The starting design is a 119-residue nanobody modelled against the MPN domain of the UPF0758 protein VS_0182 from Vibrio atlanticus.

Target: ALTSPSHTKLYLSSILRDRQREAFYILFLDNQNRVIKDEVMFEGTIDAASVYPREVVKRALHHNAAALILAHNHPSGVAEPSQADRRITRRLTDALALVDIRILDHFVVGDGEVISFAERGWI

Starting design: EVQLVESGGGVVQPGGSLRLSCAASGFTFSFYYMSWVRQAPGKGPEWVSRINSDGSSTYYADSVKGRFTISRDNSKNTLYLQMNSLRPEDTALYYCARWRAFLLDFNSSSQGTLVTVSS

Co-folded model of the target and the binder:
Amino acid sequence: ALTSPSHTKLYLSSILRDRQREAFYILFLDNQNRVIKDEVMFEGTIDAASVYPREVVKRALHHNAAALILAHNHPSGVAEPSQADRRITRRLTDALALVDIRILDHFVVGDGEVISFAERGWI
Amino acid sequence: EVQLVESGGGVVQPGGSLRLSCAASGFTFSFYYMSWVRQAPGKGPEWVSRINSDGSSTYYADSVKGRFTISRDNSKNTLYLQMNSLRPEDTALYYCARWRAFLLDFNSSSQGTLVTVSS
């Protein structure tokens, strides 16, 4: 039976792949990895100037989240994460860690492909 | 043990309707997001729809948006999928799943429920 990240990749591909603009999406999780809330947090170009760690922290605390999964799409269709994607992921990881919230993965959604930061060893 | 039992499939003509049900037991149903996933013959699985724990938020794959409605009754531990305006491309085995972060939990013994749309 399939119980792997591929099912989360399937869902994320379905909701993000065909979007015309970049969207930064978060799954908010409890300590048992149940999804307690999911949201599009930011839209438009995803970079350090458009993704605000303080807003992510505020939302995670509001939901009483223990962990997060991050995702965003690349409208170009190329799923390979950019240097900016890696930098913002580190910034968010550091910010959430100060309040004891783990980032479990970051998925980048392209056309026909979804790349996991965790599978790459970056998380 | 987690049990998810799908029912309500059948053979219908294009343009017809069916309502699928998924009876859940062995866990606290109201704590979980639930999904419908389908698998057409010779194809990989396709996510169809998702509903949050209390039913207040739903999402649909573009291929079914406007035609399918996901719902749940937490008092009966049951998930539903109302399928209207069915097309031949909706032909598939349909499964329900509870969603955990990295996992869609299927009952490994589940057969799904078959929907066949043909003229």

All structures and outcomes here are computed predictions, not laboratory measurements. Numbering is sequential along each chain and follows no antibody scheme.

Binder W47 lies against the helical target residues L10, Y11, S14 and I15, while binder Y33 covers target V35 to D38. Binder R50 forms a salt bridge with target D38, and binder W99 rests on target Y11, L27 and V35.

The first mutant, Y59R, replaces a binder tyrosine that leans on target I15. The substitution is expected to help, and the mutant becomes the current lead. The arginine hydrogen-bonds to target Y11 and Y25 and pairs with target D38, suggesting that a long, positive side chain suits this polar patch.

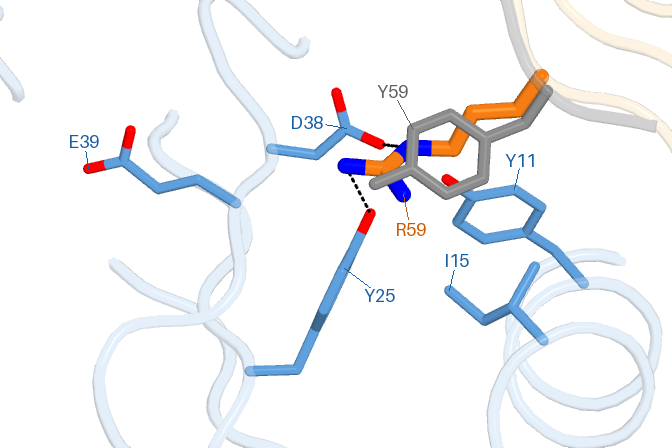
Y59R near target Y11, I15, Y25 and D38, with the old side chain gray, the new one orange and target residues blue. Dashes in these pictures mark polar contacts in a single prediction; some don't hold up in repeat predictions, and the text doesn't count them.

The next mutant combines R59Y, which removes that arginine, with L103S, at a leucine lacking steady target contact in the current lead. The pair is expected to hurt. Y59 returns to target I15, and S103 makes a backbone hydrogen bond to target S4, which probably cannot replace the arginine's polar contacts.

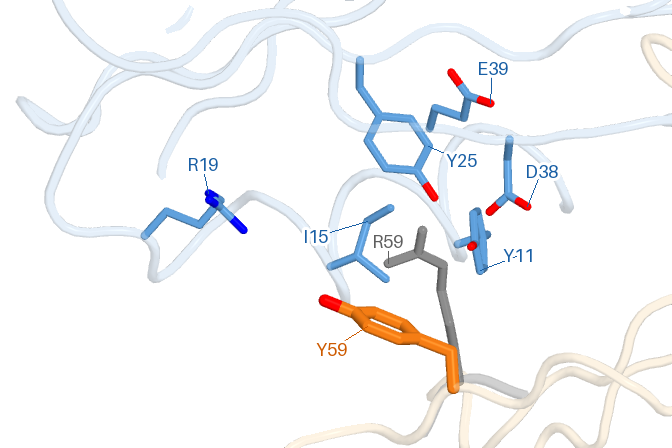
R59Y among target Y11, I15, Y25 and D38.

L103S is then paired with L104K, at a binder leucine that touches target H7. Together they are expected to help, and both are carried forward. The new side chains only graze target S4 to H7, but binder W99 gains a hydrogen bond to target T8 and binder F106 reaches target L10. Polar residues here may let the loop settle better, though neither substitution can be credited alone.

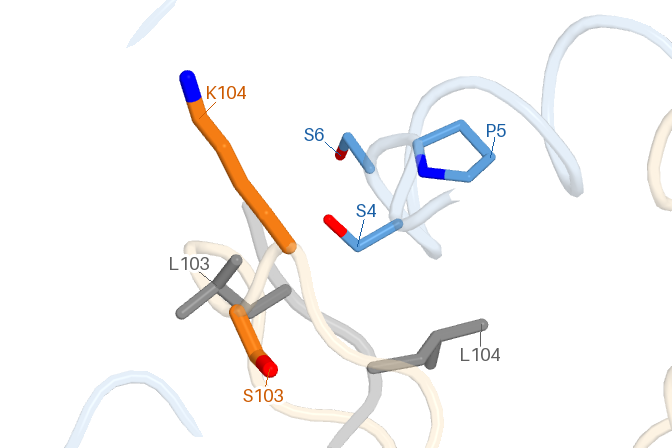
L103S and L104K near target S4, P5 and S6, with the old binder overlaid on the new pose.

R59N shortens the side chain that engages target Y11, Y25 and D38, while K104Y replaces the lysine skimming target S4 to S6. This mutant is expected to hurt badly. N59 keeps only a hydrogen bond to target Y11, and Y104 settles on target H7 as binder F106 loses target H7 and L10. Either disruption could contribute.

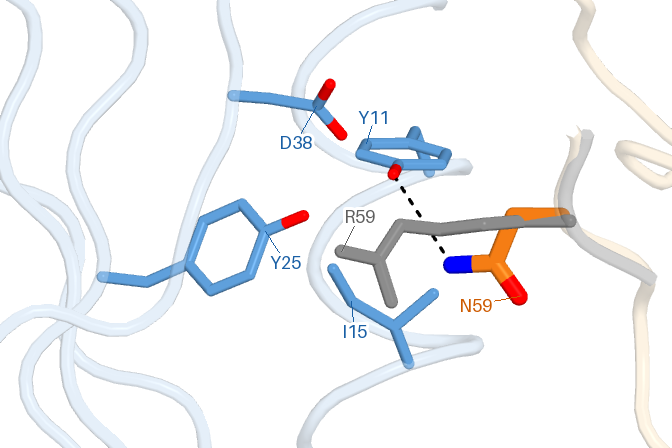
R59N beside target Y11, Y25 and D38.

F102G removes a ring that rests on target N33 and L104, and K104T replaces the loosely engaged lysine. Little change is expected, so the current lead stays. G102 only brushes target T8 and I69, and T104 has no lasting contact, suggesting that the ring is dispensable in this setting.

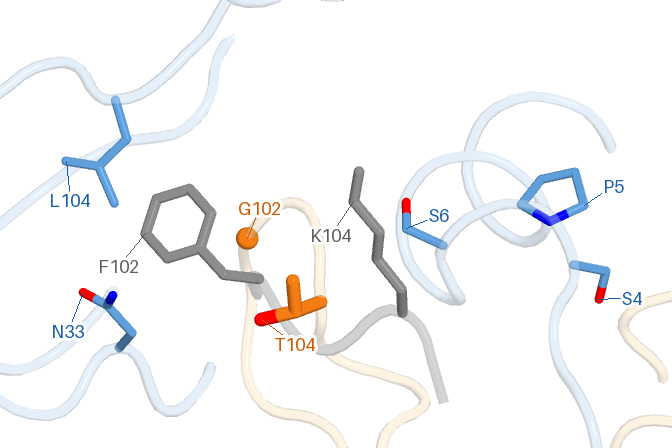
F102G and K104T with target S4, P5, S6, N33 and L104.

R98W alters an arginine that just grazes target H7, and F102N alters the ring on target N33 and L104. The combination is expected to hurt considerably. W98 meets target R34, while N102 scarcely reaches target N33. Binder F31, W47 and R59 each lose an interaction, so the bulky tryptophan may be shifting the wider interface.

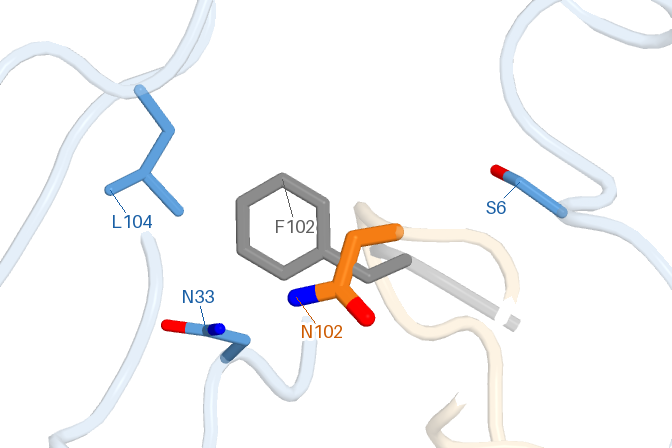
F102N near target S6, N33 and L104.

In another mutant, R59Y removes the arginine contacting target Y11, Y25 and D38, and F102L trims the side chain on target N33 and L104. These are expected to hurt. L102 finds hydrophobic partners in target I69 and L104, whereas Y59 touches only target I15, making the lost polar contacts the likelier cause.

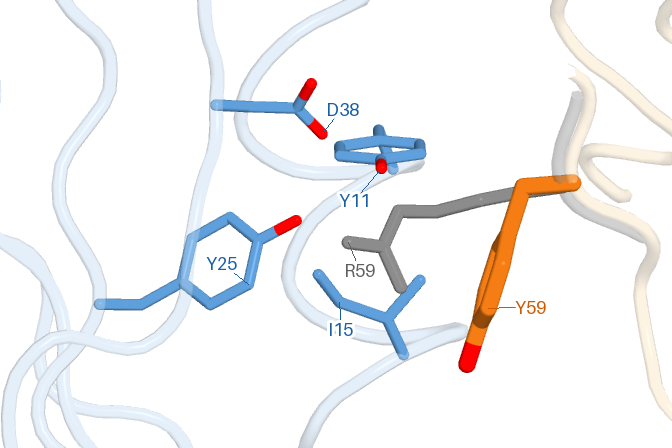
R59Y with target Y11, I15, Y25 and D38.

F31N replaces a ring lying against target R34, and K104I replaces the lysine near target S4 to S6. The mutant is expected to hurt. N31 still meets target R34, I104 has no stable partner, and binder A101 loses its backbone hydrogen bond to target T8. That bond also disappears without penalty in the F102G and K104T mutant, so the contacts leave this result unexplained.

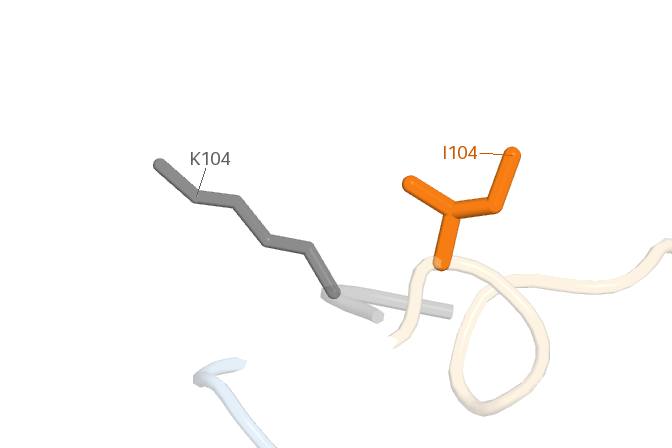
K104I, with the old binder overlaid on the new pose and no target residue close enough to draw.

R50F, made alone, exchanges the arginine that lies on target Y11 and pairs with target D38. It is expected to hurt severely. The phenylalanine keeps the contact with target Y11 but offers the carboxylate no countercharge, which points to the salt bridge as the important loss.

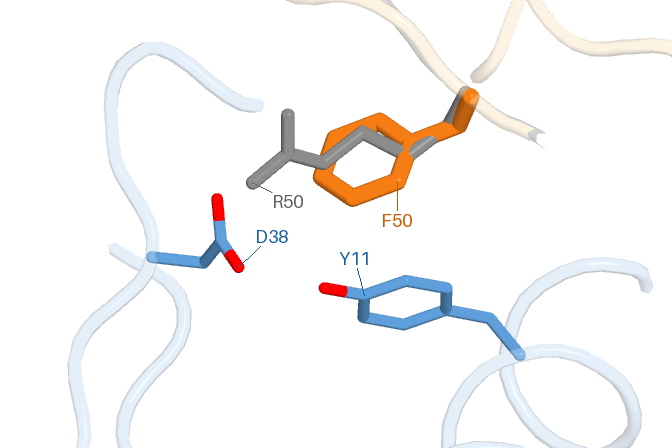
R50F beside target Y11 and D38.

Y33M changes a tyrosine that covers target V35 and I36 and hydrogen-bonds to target D38. It comes with W99L, at the tryptophan spanning target H7, T8, Y11, L27 and V35. The two are expected to hurt greatly. M33 touches target V35 and K37 without the hydrogen bond, and L99 gives up target T8 and L27. Both aromatic residues offer breadth and a hydrogen-bond donor, so either loss may matter.

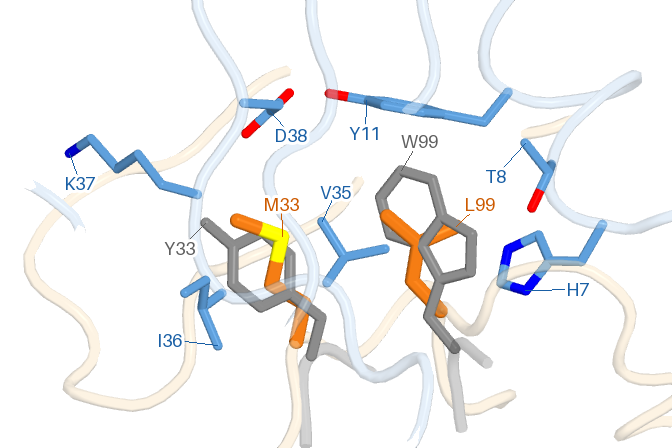
Y33M and W99L with target H7, T8, Y11 and V35 to D38.

K104S replaces the lysine near target S4 to S6, and F106L replaces a ring on target H7 and L10. They are expected to make little difference and are not kept. S104 makes no steady contact and L106 moves to target S4, suggesting that this end of the loop is adaptable.

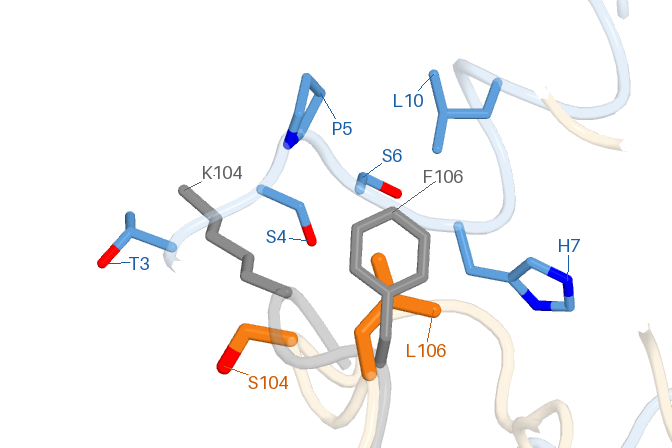
K104S and F106L near target S4, H7 and L10.

R50M removes the charged partner of target D38, while W99Y shrinks the ring system on target H7, T8, Y11, L27 and V35. This pairing is expected to hurt sharply. M50 stays on target Y11 without a salt bridge. Y99 keeps the hydrogen bond to target T8 but loses target Y11 and L27, so missing charge and reduced coverage are both plausible causes.

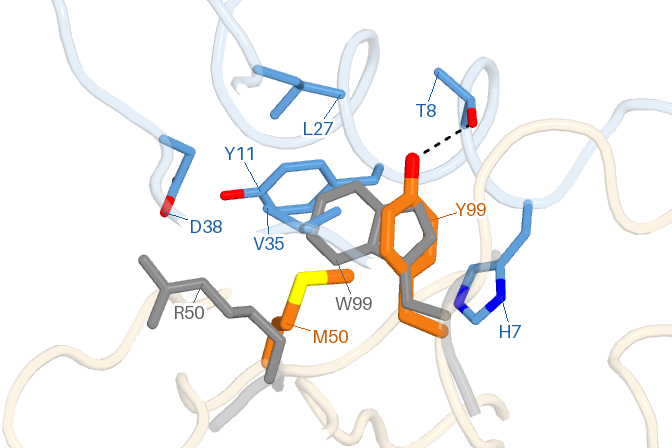
R50M and W99Y among target H7, T8, Y11, L27, V35 and D38.

S57D changes a serine with no steady target contact, and F102L again changes the ring on target N33 and L104. The mutant is expected to help and becomes the current lead. L102 stays on target L104, D57 sits near the like-charged target D38, and binder R59 no longer lies against target Y11. These contacts do not explain the gain.

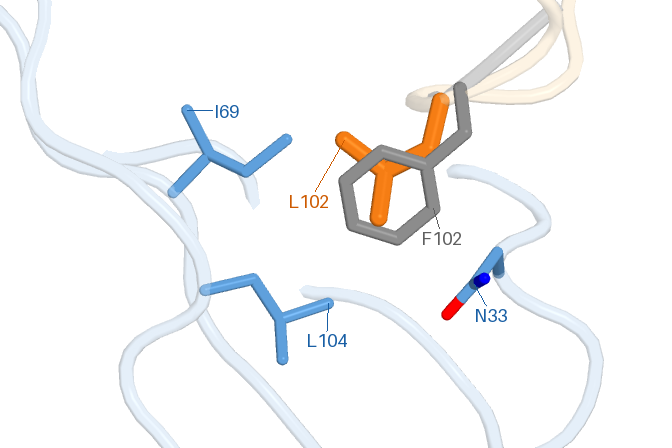
F102L near target N33, I69 and L104.

R59Y is now made alone, at an arginine that hydrogen-bonds to target Y25 in the current lead. The reversion is expected to hurt. The tyrosine again rests on target I15, supporting the inference that polar contact serves this position better than that hydrophobic one.

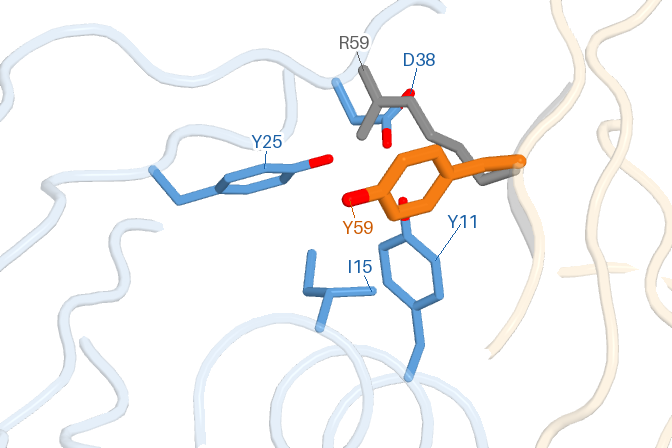
R59Y amid target Y11, I15, Y25 and D38.

F31S removes the ring lying against target R34. The expected effect is about neutral, and F31 is retained. Serine also contacts target R34, so an aromatic side chain seems unnecessary here.

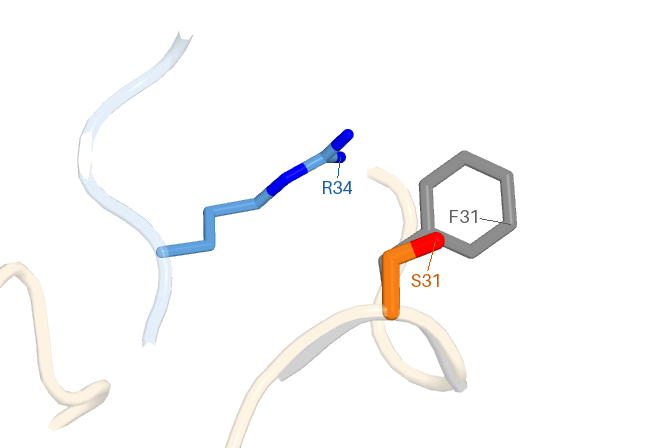
F31S beside target R34.

W99L, on its own, replaces the tryptophan that covers target H7, T8, Y11, L27 and V35 and hydrogen-bonds to T8. It is expected to hurt substantially. Leucine loses target T8 and L27, and new backbone hydrogen bonds from binder R98 and R100 apparently cannot make up for the broad indole.

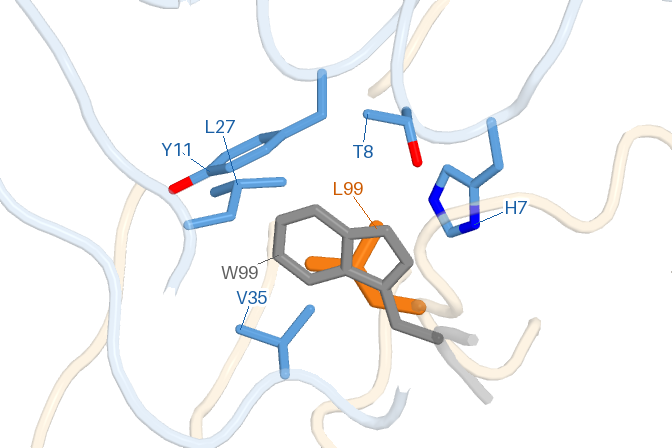
W99L among target H7, T8, Y11, L27 and V35.

F31Q alters the ring on target R34, and R50N alters the arginine bonded to target Y11 and D38. Jointly they are expected to hurt. Q31 adds a hydrogen bond to target R34, but N50 merely touches target Y11, and binder A101 loses its backbone bond to target N33. The missing salt bridge is again a likely cause.

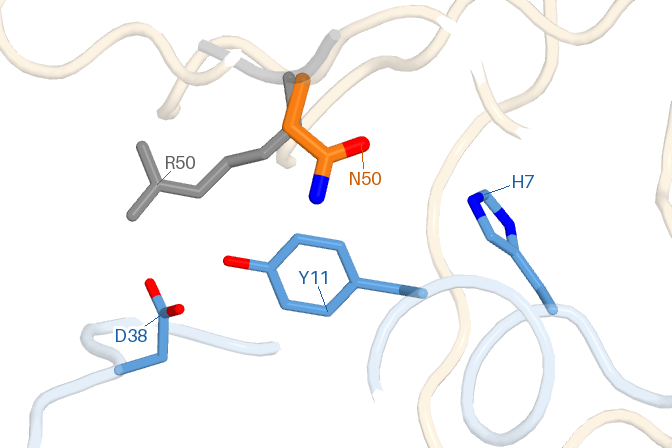
R50N near target H7, Y11 and D38.

The best design overall carries S57D, Y59R, F102L, L103S and L104K. Together these are expected to help greatly relative to the start, and the interface is predicted with confidence.

Final design: EVQLVESGGGVVQPGGSLRLSCAASGFTFSFYYMSWVRQAPGKGPEWVSRINSDGSDTRYADSVKGRFTISRDNSKNTLYLQMNSLRPEDTALYYCARWRALSKDFNSSSQGTLVTVSS

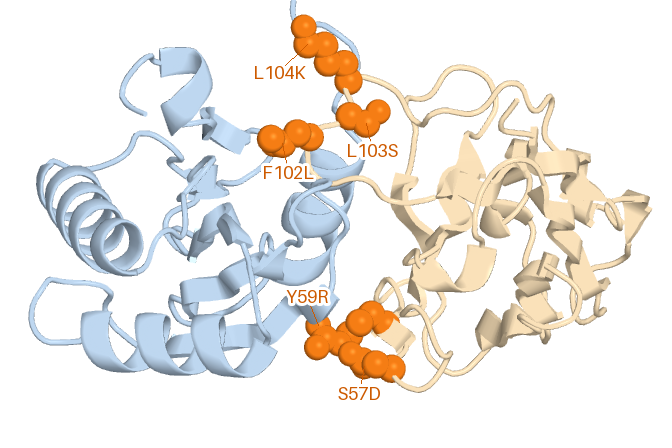
The final complex, with the target pale blue, the binder pale orange and the side chains that differ from the start as orange spheres.

The predictions favor a binder anchored at positions 50, 59 and 99, each supported by a substitution made alone. They favor arginine at 50 to pair with target D38, arginine at 59 to reach the polar patch around target Y25, and tryptophan at 99 to span target Y11, L27 and V35 while hydrogen-bonding to T8. Binder W47 and Y33 add aromatic packing, although their individual contributions are untested.

The periphery appears more permissive. Binder position 31 accepts serine, and 102 and 106 accept leucine in the combinations tried. Serine at 103 with lysine at 104 is favored as a pair, as is aspartate at 57 with leucine at 102. The predictions argue against neutral replacements for either anchoring arginine, a smaller side chain at 99 and, less certainly, a bulky aromatic at 98.